# Shaping a nanobody against a Pseudomonas type III effector

How does a binder grip a helical surface where charged side chains lie among aromatic and aliphatic ones? Polar groups that give up water need new partners, and nonpolar groups need a close fit. This is the problem a type III effector from Pseudomonas poses for a nanobody. All structures and effects here come from computational prediction, and no binding has been measured.

Target sequence: MIGIPPHSPLNNPLNAAPPEELRQRPEAGVPDRESIRMGVREEDAYRTLDVFFDVAEANGIKDLNPSHGKPYLDNNLNPPGNVVPLSVHFRPDRPDDTYSPGHLKAVNNFGTQLDARLKQLNIRNVGPEE

Starting nanobody: EVQLVESGGGVVQPGGSLRLSCAASGFTLSKYVMYWYRQAAGIERELIAAISRHGFTYYVDSVKGRFTISRDNSENTMYLQMNSLRAEDTGLYYCARLKNDDGPAGDQENLIWGQGTLVTVSS

Predicted complex (target, then binder):
Amino acid sequence: MIGIPPHSPLNNPLNAAPPEELRQRPEAGVPDRESIRMGVREEDAYRTLDVFFDVAEANGIKDLNPSHGKPYLDNNLNPPGNVVPLSVHFRPDRPDDTYSPGHLKAVNNFGTQLDARLKQLNIRNVGPEE
Amino acid sequence: EVQLVESGGGVVQPGGSLRLSCAASGFTLSKYVMYWYRQAAGIERELIAAISRHGFTYYVDSVKGRFTISRDNSENTMYLQMNSLRAEDTGLYYCARLKNDDGPAGDQENLIWGQGTLVTVSS
Repeated sequence: MIGIPPHSPLNNPLNAAPPEELRQRPEAGVPDRESIRMGVREEDAYRTLDVFFDVAEANGIKDLNPSHGKPYLDNNLNPPGNVVPLSVHFRPDRPDDTYSPGHLKAVNNFGTQLDARLKQLNIRNVGPEE
Repeated sequence: EVQLVESGGGVVQPGGSLRLSCAASGFTLSKYVMYWYRQAAGIERELIAAISRHGFTYYVDSVKGRFTISRDNSENTMYLQMNSLRAEDTGLYYCARLKNDDGPAGDQENLIWGQGTLVTVSS
């Protein structure tokens, strides 16, 4: 599934996923978000990575491989500060490049539960919108 | 009661090494992201390193390659190994944890601090 931005996933503004990929499609066999990209303040980056792994564990997702990019200064934040790009990418678990129903549910739950947990922890996406 | 006690600061010549300790009590250190900050005279505290619950480590560019954060969960203690010290590393070093894990770490009012340990790098 191509929902990945056209440039480096960690250090560049991301294109929005294609509109068709933004819709919930449980029966389409493709998760709502195969890729999650965000920017967080440097001080929150490692709390955010911990949340990625906590939510993965809660949903039985093994081998989560999040990436973090080079921090960059954003003078438009208040206060100004360094932003760390973070990303995670999911891929199909079957040999024919499809998602099993259980993995599809786990990846969709990951996205929903991540959003809720980050909101609860007051960790904001301060990077370019995805 | 949550407490953080830093130790290991002292006077050292440029190029020298120090190992700081942050003893935690009242909580399990490995359940939190832990931070090292430093404060030079007349400057606000600045983040220098962090270690996540899952063991990821982070360093700001000015200390990367010279400082190493680690922890010993059986001793409930975090460490900062500081090598190749420079005059600009002089300052008061603090370990820190978020109060309730529900506010941004960049807002220093959301952090619990130790009393700090003084590092002086002078020739």

Residues are numbered sequentially along each chain, without an antibody numbering scheme. Each variant is made from, and compared with, the best design so far.

## CDR2 and CDR3 along the target helix

Q: What happens when CDR2 receives H54R and Y58H together?

A: Computed binding goes up sharply, and both edits are carried forward. Binder His54 touches target Asp50 and Phe53 and hydrogen-bonds to Asp54. Arginine keeps the Asp50 and Phe53 contacts, lies against Asp54, and forms salt bridges with Asp54 and Glu57. Binder His58, like the tyrosine, hydrogen-bonds to target Glu42 and rests against Glu42 and Tyr46. This variant alone cannot divide the credit.

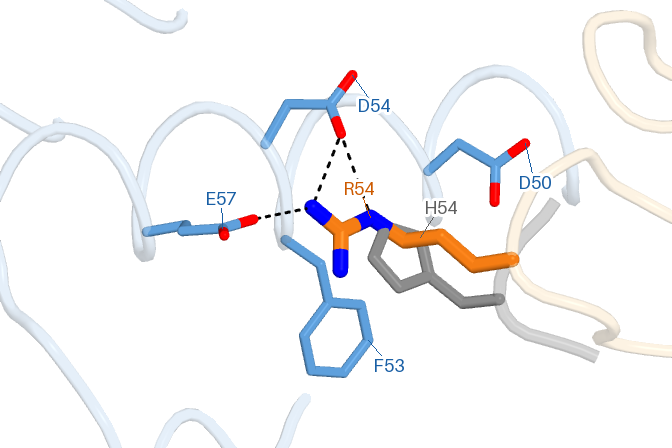
H54R beside target Asp50, Phe53, Asp54 and Glu57, with the old side chain gray, the new one orange and target residues blue. The close-ups each come from a single predicted structure, whose polar contacts are dashed; the description keeps to bonds found in a majority of the models.

Q: How do P104A and A105G in CDR3 fare?

A: The pair is predicted to impair binding. Binder Pro104 leans on target Asn122, while binder Ala105 touches target Glu43 and makes a backbone hydrogen bond to Asp44. Their smaller replacements only graze the surface, perhaps also loosening the loop.

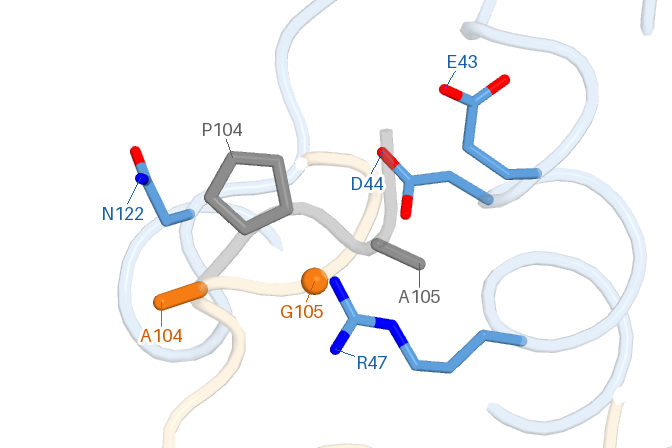
P104A and A105G with target Glu43, Asp44, Arg47 and Asn122.

Q: What about R54H in CDR2 with D101E in CDR3?

A: Computed binding goes down. Histidine gives up the salt bridges to target Asp54 and Glu57. Binder Glu101 keeps the backbone hydrogen bond to target Arg47 but loses aspartate's salt bridge to it and the contact with target Leu121. Either edit could be responsible.

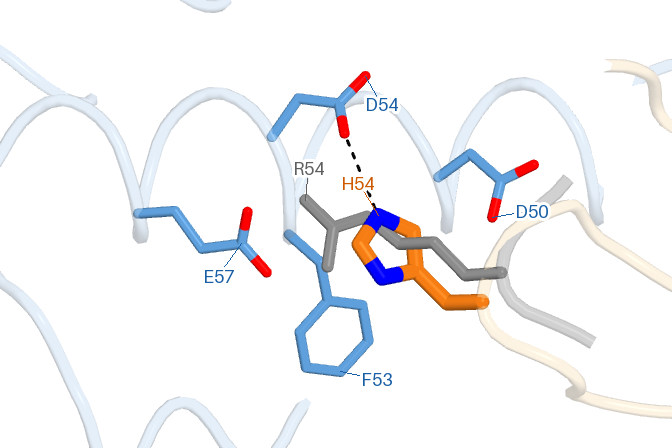
R54H with target Asp50, Phe53, Asp54 and Glu57.

## CDR2 and the surface around target Tyr46 and Asp50

Q: What does F56I do?

A: It is predicted to diminish binding. Both side chains touch target Tyr46, Leu49 and Phe53, so the contacts do not explain the loss. A flat ring may cover this nonpolar patch better than a branched chain.

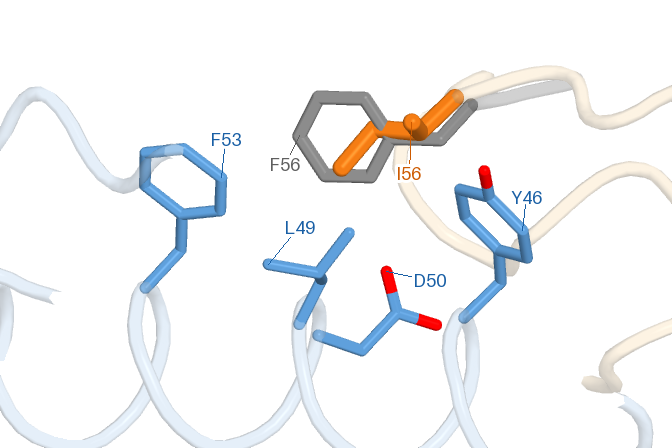
F56I with target Tyr46, Leu49, Asp50 and Phe53.

Q: How does the design respond to S52K?

A: Computed binding goes down steeply. Binder Ser52 sits against target Tyr46 and hydrogen-bonds to Asp50. With lysine, the nanobody cannot be placed reliably. Its charge might suit an aspartate, but the long side chain probably lacks room.

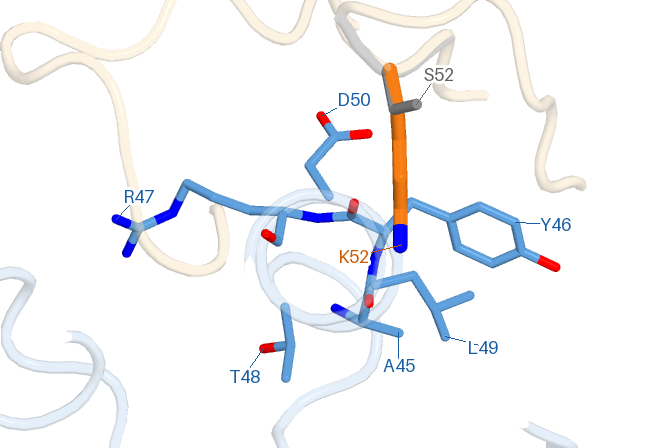
S52K laid onto the earlier design's pose, with target Tyr46, Arg47, Leu49 and Asp50 among the residues drawn.

Q: What does R54H do alone?

A: This edit is predicted to impair binding. Histidine hydrogen-bonds to target Asp54 but no longer lies against it, and the salt bridges to Asp54 and Glu57 vanish. Since binder His58 stays, this comparison shows that arginine makes its own contribution.

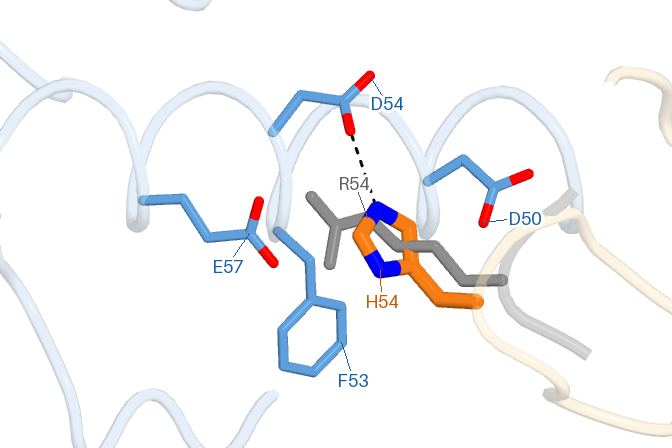
R54H beside target Asp50, Phe53, Asp54 and Glu57.

Q: What is the effect of T57L?

A: Computed binding is essentially unchanged, and threonine stays. Either residue only brushes target Tyr46, so the added nonpolar bulk seems to find nothing to cover.

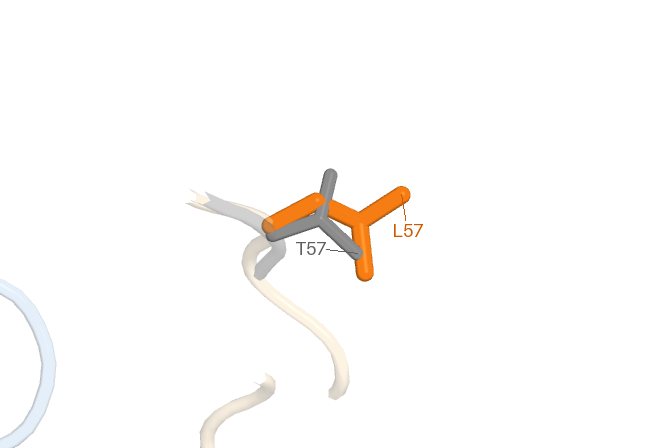
T57L, with no target residue close enough to draw.

Q: How does R54Y fare?

A: Computed binding holds about level, and arginine is retained. Tyrosine lies against the same target residues, Asp50, Phe53 and Asp54, and trades the salt bridges for hydrogen bonds to the side chain and backbone of Asp54. A long side chain that donates hydrogen bonds can apparently stand in for positive charge.

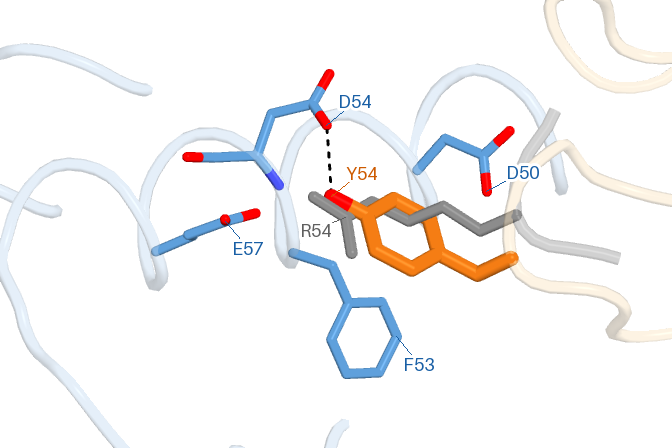
R54Y with target Asp50, Phe53, Asp54 and Glu57.

Q: What follows from H58V?

A: It is predicted to diminish binding greatly, and no dependable model of the complex emerges. Binder His58 hydrogen-bonds to target Glu42 and rests against Tyr46, as the original tyrosine does. Short, nonpolar valine has no side-chain group for that bond and may not fill the space.

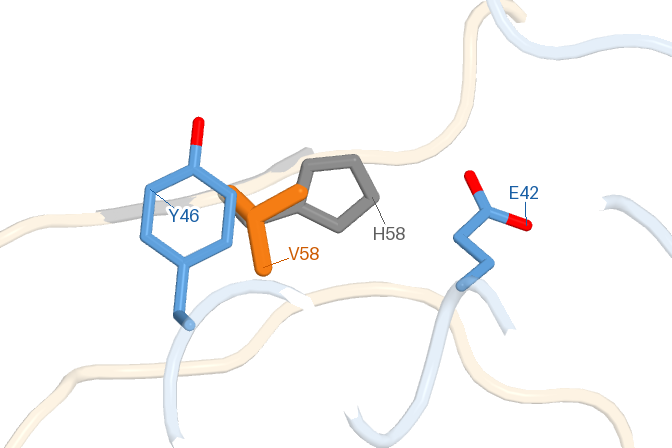
H58V laid onto the earlier design's pose, with target Glu42 and Tyr46.

Q: What happens with R53K and R54D together?

A: Computed binding goes down heavily, leaving the binding geometry uncertain. Before the edits, binder Arg53 forms salt bridges with target Asp50 and Asp54, and binder Arg54 with target Asp54 and Glu57. An aspartate would likely be repelled here, and lysine may not reproduce arginine's bonding, but the effects are not separated.

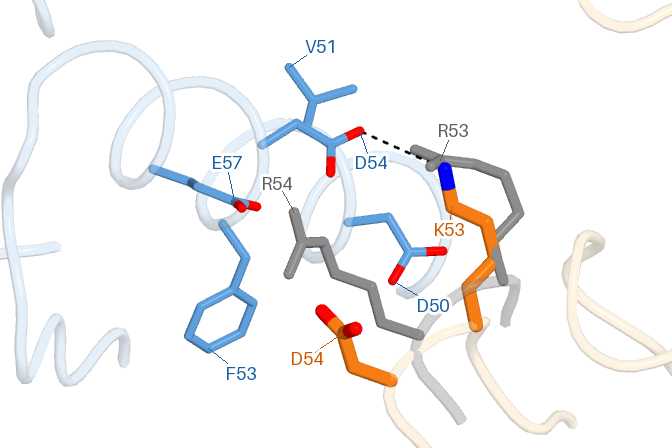
R53K and R54D with target Asp50, Val51, Phe53, Asp54 and Glu57.

## CDR3 and the edges of the site

Q: What does G103L do?

A: It is predicted to improve binding and is carried forward. Glycine and leucine make the same backbone hydrogen bond to target Arg47, and binder Asp101 loses its contact with target Leu121. These contacts do not account for the gain.

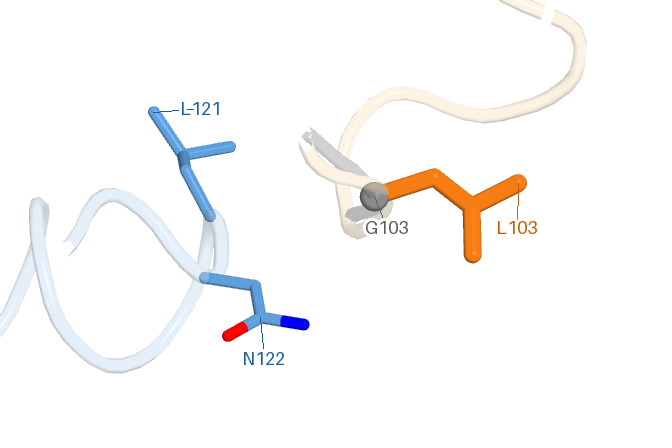
G103L with target Leu121 and Asn122.

Q: How does G106Y fare?

A: The edit is predicted to boost binding and joins the best design so far. Binder Gly106 hardly reaches the target, whereas tyrosine settles against target Arg41, Glu43 and Pro79. The ring plausibly extends the interface over surface that glycine leaves uncovered.

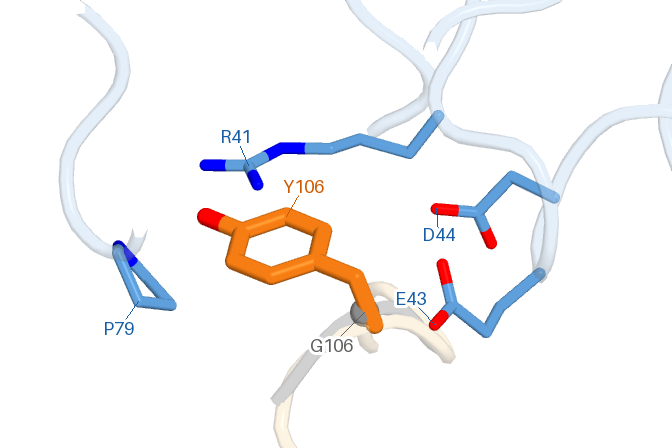
G106Y with target Arg41, Glu43, Asp44 and Pro79.

Q: What is the effect of D102N?

A: Computed binding stays about the same, and aspartate remains. Both residues merely skim target Gln120, Leu121 and Asn122, suggesting that the negative charge matters little here.

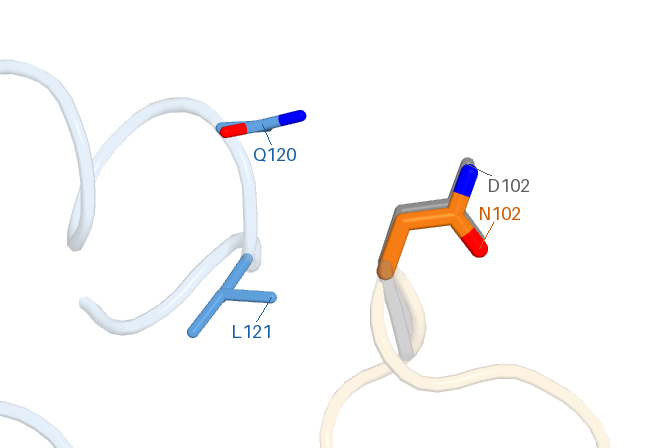
D102N with target Gln120 and Leu121.

Q: What about P104Q?

A: It is predicted to leave binding much as it is, so proline stays. Glutamine preserves the contact with target Asn122, which suggests that proline's rigid ring is not essential at this position.

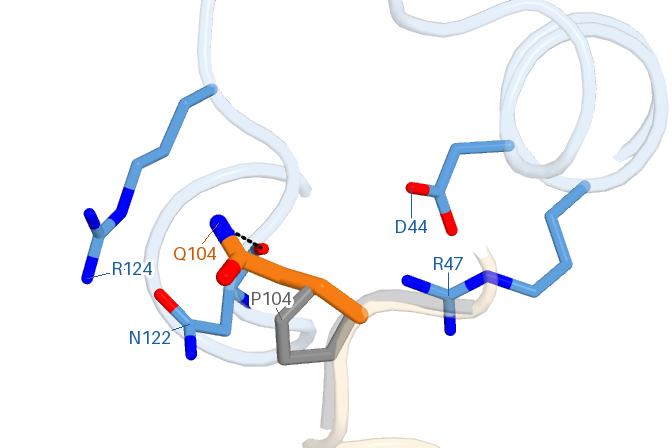
P104Q with target Asp44, Arg47, Asn122 and Arg124.

Q: How does the design respond to D102P?

A: Computed binding goes down. Proline, like aspartate, makes only glancing contact with target Gln120, Leu121 and Asn122, and it also grazes Arg47. The contacts offer no clear cause, though its restricted backbone may strain the loop.

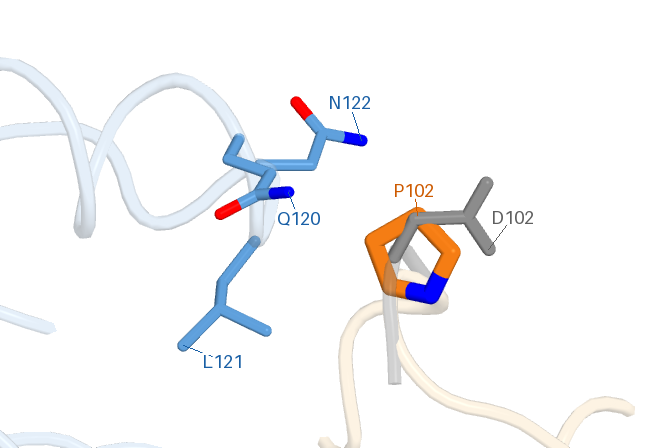
D102P with target Gln120, Leu121 and Asn122.

## The CDR loops and the charged helix face

Q: What does R54P do in CDR2?

A: It is predicted to impair binding severely. Proline scarcely touches target Asp50 and loses arginine's contacts with Phe53, Asp54 and Glu57. It also has no amide hydrogen, which probably explains the loss of the backbone hydrogen bond to Asp50 that histidine, arginine and tyrosine all make.

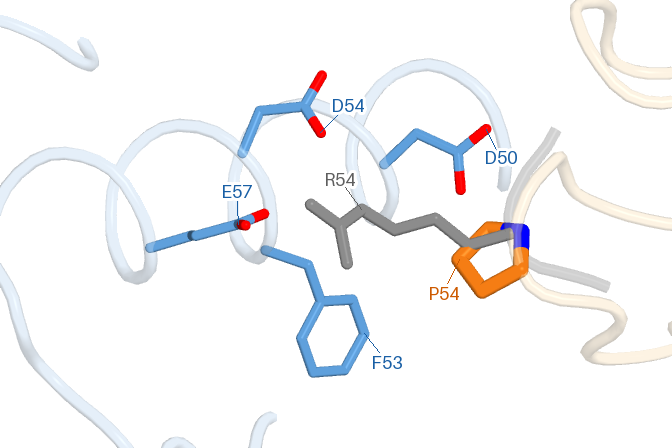
R54P with target Asp50, Phe53, Asp54 and Glu57.

Q: What happens when R54Y is paired with D102Y in CDR3?

A: Computed binding is about unchanged, and neither edit is kept. Binder Tyr54 replaces the salt bridges with hydrogen bonds to target Asp54 and Glu57. Binder Tyr102 gains a backbone hydrogen bond to target Asn122, which aspartate only skims. Together they bring no net advantage.

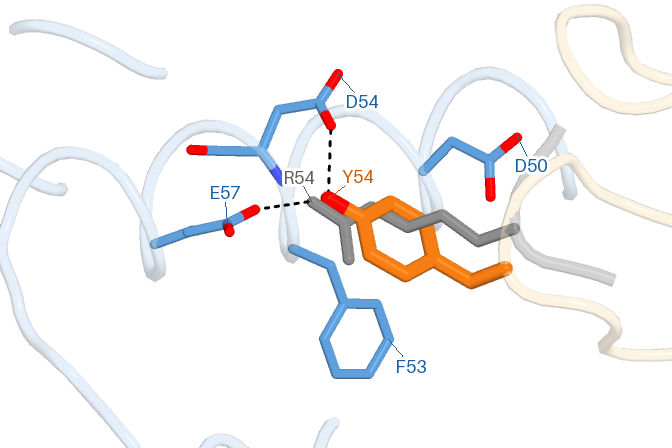
R54Y beside target Asp50, Phe53, Asp54 and Glu57.

Q: How does Y35R in CDR1 fare?

A: It is predicted to diminish binding. Arginine keeps tyrosine's hydrogen bond to the backbone of target Glu43 but no longer rests against that residue. It also puts a positive charge near target Arg47, so repulsion is a likely cost even on this largely acidic helix.

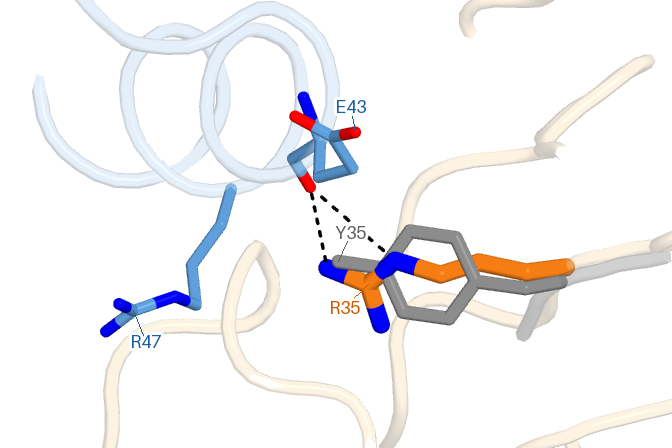
Y35R with target Glu43 and Arg47.

## The whole interface

The best design overall carries H54R, Y58H, G103L and G106Y. Its computed binding is far above that of the starting nanobody, and its interface is predicted with confidence.

Final nanobody: EVQLVESGGGVVQPGGSLRLSCAASGFTLSKYVMYWYRQAAGIERELIAAISRRGFTHYVDSVKGRFTISRDNSENTMYLQMNSLRAEDTGLYYCARLKNDDLPAYDQENLIWGQGTLVTVSS

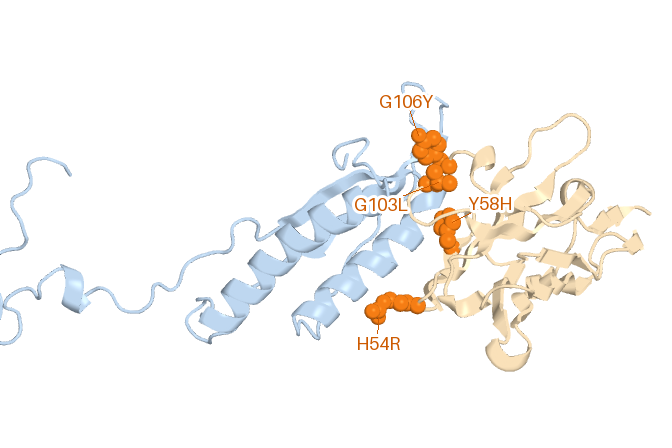
The final complex, with the target pale blue, the binder pale orange and side chains that differ from the start as orange spheres.

The predictions favor a binder anchored by CDR2. Facing target Asp50, Asp54 and Glu57, they favor a long hydrogen-bond donor at binder position 54, either arginine or tyrosine, next to the salt-bridging Arg53. Around target Tyr46, they favor a small polar serine at binder position 52, an aromatic ring at 56, and a ring at 58 that can hydrogen-bond to target Glu42.

In CDR3, the favored design keeps its backbone hydrogen bonds to target Asp44 and Arg47, with leucine at 103 and tyrosine at 106 in place of glycines. Binder positions 57, 102 and 104 tolerate some change. The predictions argue against lysine at binder position 52, branched aliphatic residues at 56 or 58, proline at 54 or 102, and positive charge at 35. They also disfavor combining R53K with R54D, and shrinking binder residues 104 and 105 together.